# Substitutions in a minibinder against a viral Rpb5-like domain

The target is an RNA polymerase subunit H/Rpb5 C-terminal domain-containing protein from a viral metagenome.

Target sequence: MNSETIDILYRSRITLLDHLETDGYDTTPYRKFSPKEIGEMVKAGPVQGAPPALMMELQRKEPVEGKHNKCLILYTLGKIKQKLVPFTTKIIENEEGGSTFDASTTELIIITLETIAPNFHATALACYNNHKAKVRFFQAAAIINNPLKHFLVPNHERVPANQEEELLKGLYAKKSQLPFIRFHEDPVARIIGLVPGEIVKITRPSLTAGECIGYRVCVP

Starting binder: MLEYFREIAKRYGFKSVKHLLEFALGLAIKLYEYYDKYNPGAEDMVEWNREKIEILRALLREVQ

The two are predicted to dock like this:
């Protein structure tokens, strides 16, 4: 593992933790680490009886209705592009023992060194359709750009499910008539964790109205 | 605006503000291309990212 890759892992981990803290997770247990420690964990490789290298399991500070209480973060340092389905199935169905994944309480983030290809989106969708498991893939190098979201992306807020009917009535619209945002493929949908069927509210500054508001529905 | 990017560069380990702005410009262009090509009906996002590209190019000229 070269020093450039260690730097990417280190920097992306800081960025990921900042993002998850903003999403309400307690990041305190994972904040004290160094580039040297990252390098030592990856250099050692898999250790019998220990968690996978760089693994994190975060607990939400306060429960939020409609959101998972835990976030499991796994790093893949090898090539998984050709074996995504077996890789995710082992985690979701707890095939390796020792760790317990519960799709109803835990969301899964998989960090890879590989570029995110279309089959990653398809695999994430299959996890949701077949197991109701919320699985998201991120390239480590791409996570570094999260701090730029305030500049590059207008505000996106998920509409709670219990507010959708009133919203659609006010818009004189069916959900199917809303503009789309693509599950996992759209980088904003992936960062905020939208699943198919959810509505997102997009708020942009407006010179004349103060704010310009739009809605999109997440689709496969 | 440069001060916002200087804070980000320091916290997240970018070599310089210029390096961060080049990185941000590349990302803005990818987002523009995505919404222009692969997400029909997203004209607002296309225009949003086009504007960000212009701002980032101006900032890069300023830090030369």
């Amino acid at each position: 593992m070269n020093s450039e890759t260690i730097d990417i892992l280190y920097r992306s981990r800081i960025t990921l933790l900042d993002h998850l803290e903003t999403d309400g997770y307690d990041t305190t247990p994972y904040r004290k680490f160094s580039p040297k420690e990252i390098g030592e964990m990856v250099k050692a490789g898999p250790v019998q009886g220990a968690p996978p290298a760089l693994m994190m399991e975060l607990q939400r500070k306060e429960p939020v209705e409609g959101k998972h209480n835990k976030c499991l973060i796994l790093y893949t340092l090898g090539k998984i592009k050709q074996k995504l389905v077996p890789f995710t199935t082992k985690i979701i169905e707890n095939e390796e023992g020792g760790s317990t994944f519960d799709a109803s309480t835990t969301e899964l983030i998989i960090i890879t060194l590989e570029t995110i290809a279309p089959n990653f989106h398809a695999t994430a969708l299959a996890c949701y359709n077949n197991h109701k498991a919320k699985v998201r893939f991120f390239q480590a190098a791409a996570i570094i750009n999260n701090p730029l979201k305030h500049f590059l992306v207008p505000n996106h807020e998920r509409v709670p499910a219990n507010q959708e009917e009133e919203l659609l009535k006010g818009l004189y619209a069916k959900k199917s008539q809303l503009p789309f945002i693509r599950f996992h493929e759209d980088p904003v949908a992936r960062i905020i964790g939208l699943v198919p069927g959810e509505i997102v509210k997009i708020t942009r500054p407006s010179l004349t109205a103060g704010e310009c508001i739009g809605y999109r529905v997440c689709v496969p | 605006m440069l001060e916002y990017f200087r804070e980000i560069a320091k916290r997240y380990g970018f070599k310089s503000v210029k390096h961060l702005l080049e990185f941000a410009l590349g990302l803005a262009i990818k987002l523009y291309e995505y919404y222009d090509k692969y997400n029909p009906g997203a004209e607002d996002m296309v225009e949003w990212n086009r504007e960000k590209i212009e701002i980032l190019r101006a900032l890069l000229r300023e830090v030369q």

All structures and effects on binding here are a prediction model's estimates, not measurements.

## Helix 2 and the loop before it

Trial 1 puts tryptophan in place of the binder's Tyr35, which lies against the target's Asp186 and hydrogen-bonds to it. Predicted affinity is lower, so the starting design remains the running best. The model finds no reliable docking arrangement, perhaps because the bulkier indole cannot reproduce the bond made by tyrosine's hydroxyl.

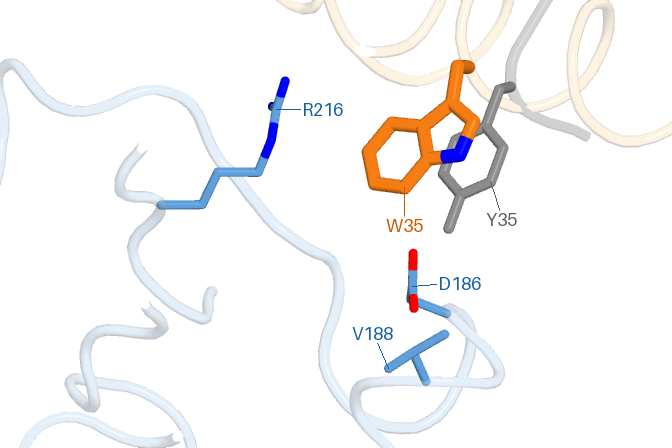
Tryptophan in place of Tyr35 near the target's Asp186, with the old side chain gray, the new one orange and target residues blue. These views use one predicted model apiece and draw its polar contacts as dashes; the text counts only contacts that most of the models share.

Trial 2 tries leucine in place of Gly13, a loop residue that only grazes the target's Arg11. This is expected to help greatly and becomes the running best. Leu13 rests on the target's Tyr10 and Pro35, and several contacts shift elsewhere. The likely gain is nonpolar surface that glycine, having no side chain, cannot cover.

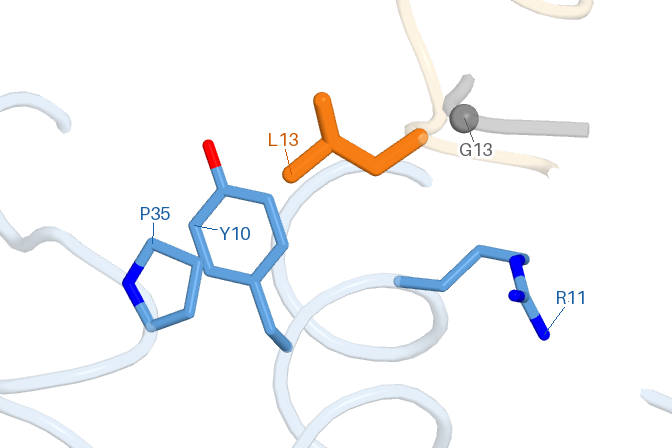
Leucine in place of Gly13, with the target's Tyr10, Arg11 and Pro35.

Trial 3 combines tyrosine in place of Leu13, lysine in place of Phe23 and leucine in place of Tyr34. On the target, Leu13 touches Tyr10 and Pro35, Phe23 touches Ala142 and Leu148, and Tyr34 covers Glu185, Asp186 and Pro187. The variant ranks far worse and is dropped. Tyr13 has no consistent partner, Lys23 hardly reaches Leu148, and Leu34 just brushes Pro187. All three sites lose packing, so this trial cannot assign the blame.

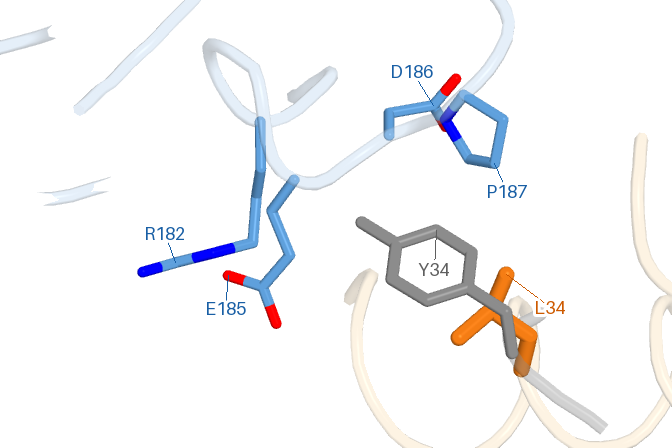
Leucine in place of Tyr34, beside the target's Glu185, Asp186 and Pro187.

## Around the target's Pro147 to Leu152

Trial 4 brings lysine in place of Ile8, serine in place of Ala24 and histidine in place of Leu56. The original residues meet the target's Pro147, Leu148 and Phe151, respectively. By the model, this design is much less likely to bind, and it is set aside. No dependable pose emerges. Making three nonpolar contacts more polar plausibly undermines the interface, though their separate costs are unknown.

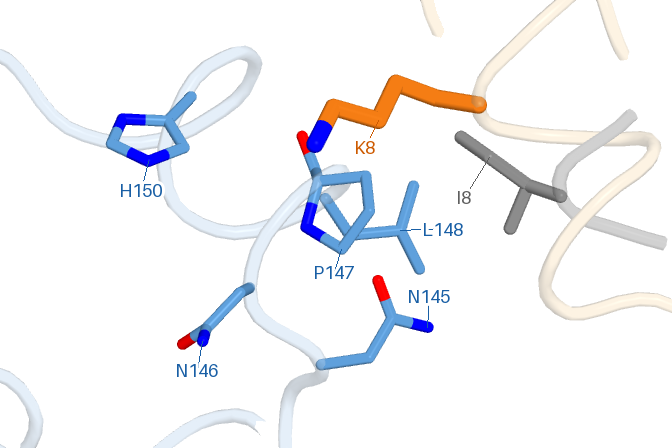
Lysine in place of Ile8 near the target's Pro147 and Leu148, overlaid on the earlier design's pose.

Trial 5 tests leucine in place of Asn49, which has only a glancing contact with the target's Leu152. Predicted affinity is about the same, and Asn49 stays. Leucine gets no better hold on Leu152, while contacts elsewhere are both gained and lost. Extra hydrophobicity seems of little use so far toward the edge.

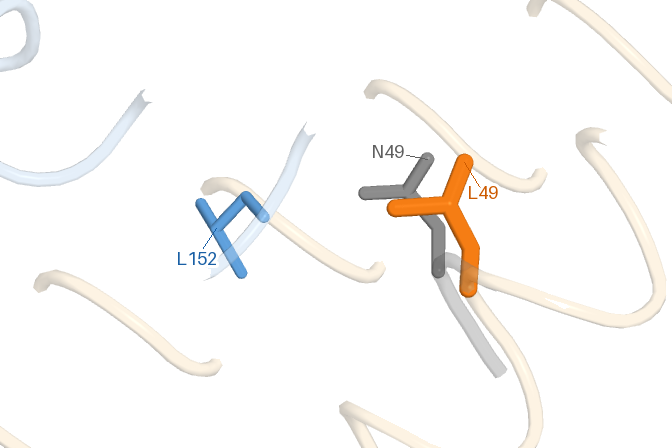
Leucine in place of Asn49, with the target's Leu152.

Trial 6 makes one substitution, lysine in place of Phe23, whose ring sits against the target's Ala142 and Leu148. The result is expected to be a much weaker binder and is discarded. The model cannot place it with confidence, probably because a charged group is costly beside these nonpolar residues. This substitution could by itself account for the decline in trial 3, although that does not clear the other two.

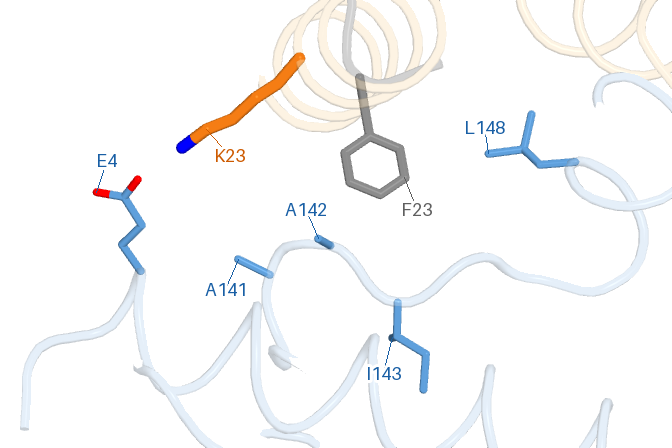
Lysine in place of Phe23 near the target's Ala142 and Leu148, overlaid on the earlier design's pose.

In trial 7, the binder has arginine in place of Leu56, which leans on the target's Phe151. This is expected to hurt badly, so leucine is retained. The docking becomes uncertain. Arginine can stack on aromatic rings, but its length and charge apparently make a poor match for the space leucine fills.

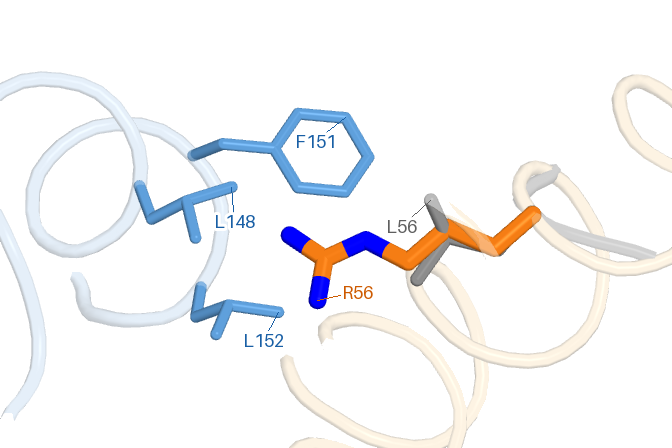
Arginine in place of Leu56 near the target's Phe151 and Leu152, overlaid on the earlier design's pose.

Trial 8 introduces phenylalanine in place of Tyr4, lysine in place of Glu7 and valine in place of Phe23. Tyr4 lies on the target's Pro147 and hydrogen-bonds to its backbone, Glu7 has no regular contact, and Phe23 meets the target's Ala142 and Leu148. Predicted affinity is much higher, and all three substitutions join Leu13 in the running best.

Phe4 now nestles against the target's His150 and Phe151, Lys7 still has no lasting partner, and Val23 only skims the target's Asn145 and Leu148. Elsewhere, the binder's Tyr12 and Phe14 regain packing with the target's Asp18 and Ile144. Losing the hydroxyl may free the ring at position 4 to find a better seat, but no substitution can be credited individually. Position 23 evidently can do without a ring in this setting, which points to charge as the trouble with lysine.

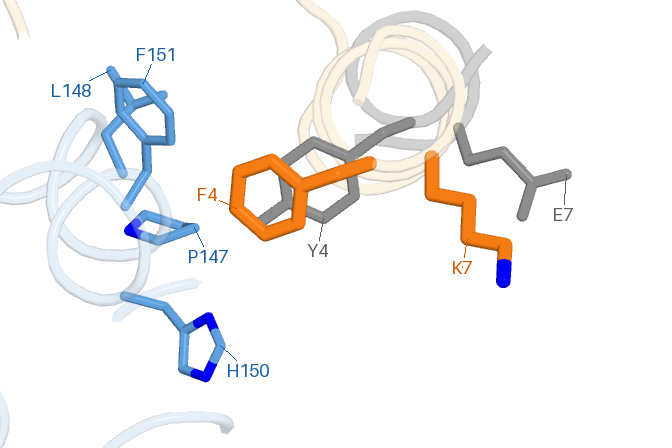
Phenylalanine in place of Tyr4 and lysine in place of Glu7, with the target's Pro147, His150 and Phe151.

## Helix 2 from the target's Leu148 to Asp186

Trial 9 places phenylalanine in place of Tyr34, which in the running best contacts the target's Glu185 and Asp186. The design ranks about level, and tyrosine is kept. Phe34 preserves both contacts and also reaches the target's Pro187, suggesting that the hydroxyl contributes little here.

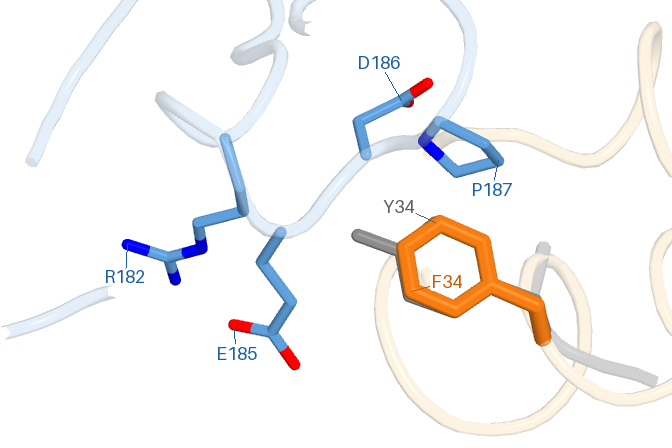
Phenylalanine in place of Tyr34, beside the target's Glu185, Asp186 and Pro187.

Trial 10 uses isoleucine in place of Val23, a residue in faint contact with the target's Asn145 and Leu148. No real change in affinity is predicted, so valine stays. Isoleucine touches the same pair just as lightly, and its extra carbon appears to find nothing useful to fill.

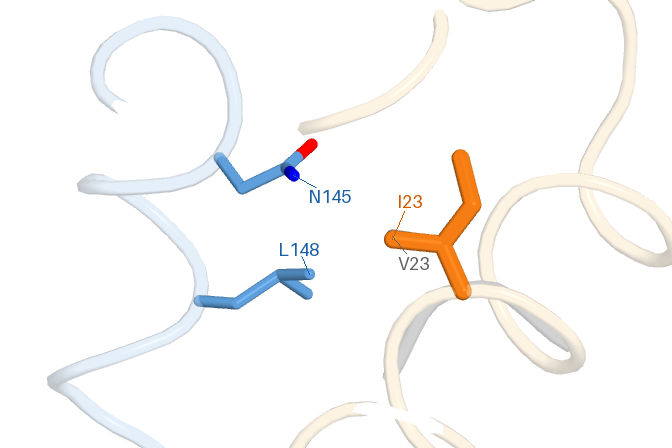
Isoleucine in place of Val23, with the target's Asn145 and Leu148.

Trial 11 has aspartate in place of Tyr35, the hydrogen-bond partner of the target's Asp186. The variant is far less likely to bind, by the model, and is not kept. It has no convincing pose. Like tryptophan, aspartate gives up tyrosine's well-placed hydroxyl, and it presumably adds repulsion between two negative charges.

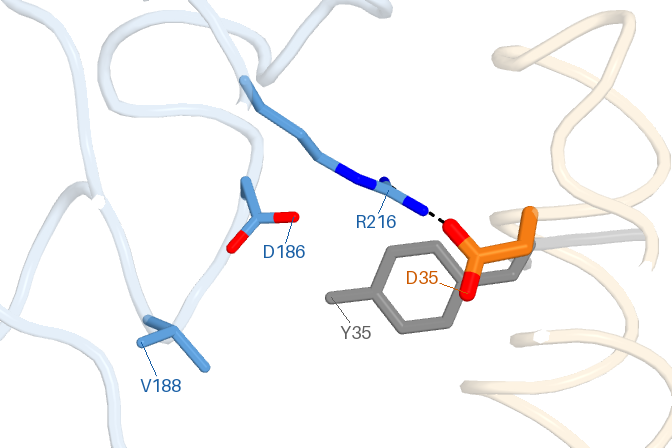
Aspartate in place of Tyr35, near the target's Asp186 and Arg216.

## Helix 3 and its neighbors

Trial 12 examines phenylalanine in place of Leu56, which packs against the target's Phe151. Predicted affinity is much lower, leaving the running best as it is. The new ring contacts the target's Leu152 instead, and the binder's Ile55 also loses Phe151. Gains elsewhere, including a hydrogen bond from the binder's Tyr38 to the target's Glu185, do not compensate. Taken with arginine, this suggests that position 56 needs leucine's size and shape as well as its nonpolar character.

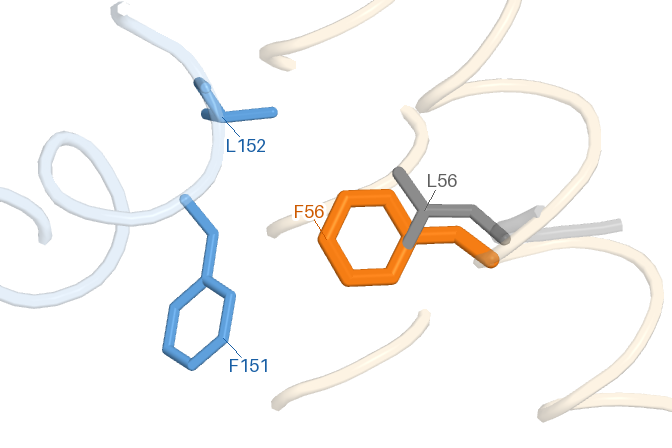
Phenylalanine in place of Leu56, with the target's Phe151 and Leu152.

Trial 13 sets histidine in place of Asn39, a loop residue that brushes the target's Phe180, Ile181, Arg182, Asp186 and Arg216. The substitution is expected to make little difference and is not carried forward. His39 makes no persistent contact, so asparagine's light touches were probably worth little.

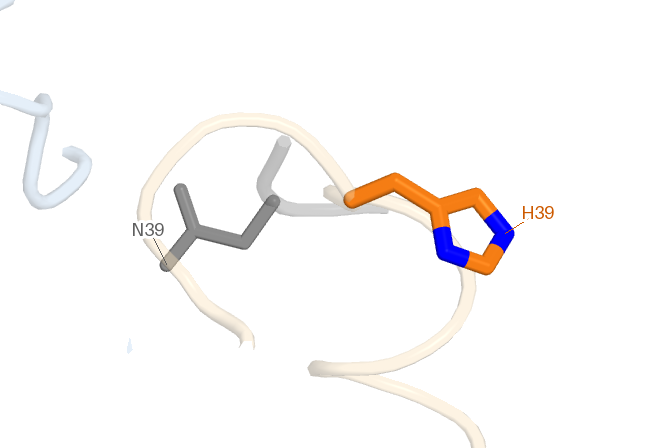
Histidine in place of Asn39, with the old binder overlaid on the new pose and no target residue near enough to draw.

Trial 14 groups leucine in place of Phe5, leucine in place of Ala24 and tryptophan in place of Leu31. On the target, Phe5 touches Leu148 and Phe151, Ala24 touches Leu148, and Leu31 touches Leu152. This combination ranks much worse and is abandoned. The model settles on no trustworthy arrangement. Shrinking one side chain while enlarging two may spoil a close fit even though all remain hydrophobic, but the effects cannot be separated.

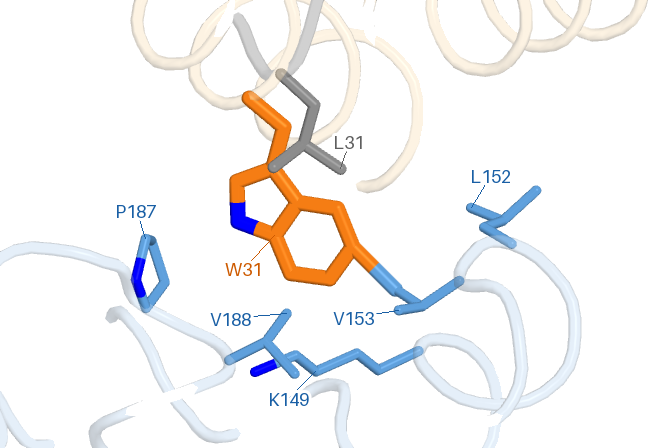
Tryptophan in place of Leu31, near the target's Leu152, Val153 and Pro187.

Trial 15 takes tyrosine in place of Phe4, glutamine in place of Tyr34 and tryptophan in place of Leu56. The outgoing residues contact the target's His150 and Phe151, its Glu185 and Asp186, and its Phe151, respectively. A far weaker binder is predicted, and the running best stands. The pose is again unresolved. Tryptophan is a reasonable suspect, given the result with phenylalanine at position 56, but the other two substitutions may also contribute.

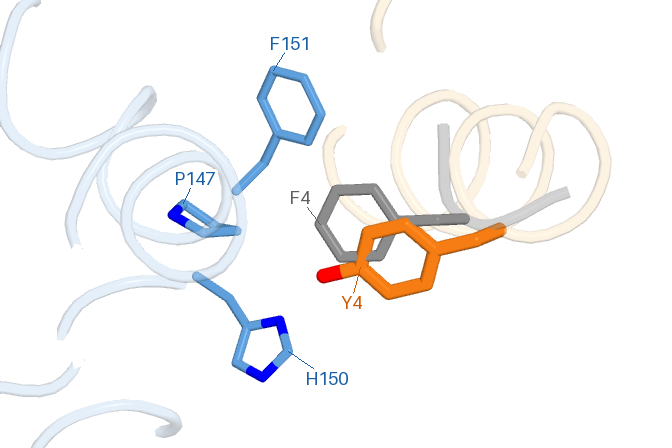
Tyrosine in place of Phe4 near the target's Pro147, His150 and Phe151, overlaid on the earlier design's pose.

## The whole interface

The overall best is the design from trial 8, carrying Phe4, Lys7, Leu13 and Val23. It ranks far better than the start, and its interface is predicted with confidence.

Final binder: MLEFFRKIAKRYLFKSVKHLLEVALGLAIKLYEYYDKYNPGAEDMVEWNREKIEILRALLREVQ

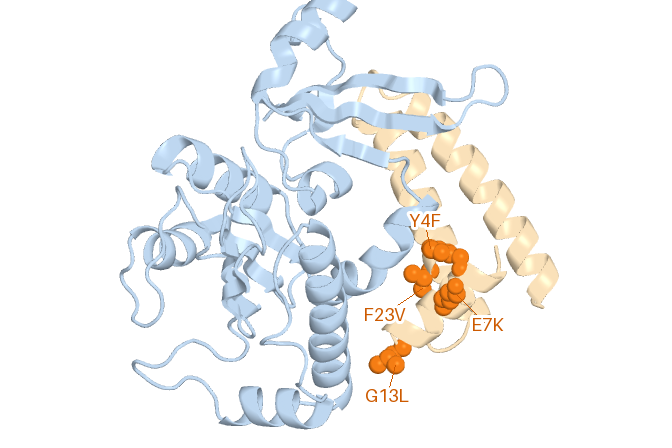
The final complex, with the target pale blue, the binder pale orange and side chains that differ from the start as orange spheres.

The predictions favor closely fitted nonpolar side chains over the target's Pro147, Leu148, Phe151 and Leu152. The binder supplies Phe4, Phe5, Ile8, Leu20, Ala24, Leu27, Leu31, Ile55 and Leu56, although most are not tested singly. Leucine is preferred at position 56, and valine and isoleucine serve equally at 23.

On either side of that patch, the model favors leucine over glycine at binder position 13, against the target's Tyr10, and tyrosine at 35, bonded to the target's Asp186. Either tyrosine or phenylalanine suits position 34, while the peripheral positions 39 and 49 gain nothing from the substitutions tried.

Several untested contacts are present in both the starting and final models. The binder's Arg11 and Tyr12 engage the target's Asp18, and its Trp48 and Lys52 hydrogen-bond to the target backbone at Leu152 and Phe151.

The predictions argue against positive charge at binder positions 23 and 56, a bulky ring at 56, and giving up Tyr35, especially for an acidic residue facing the target's Asp186.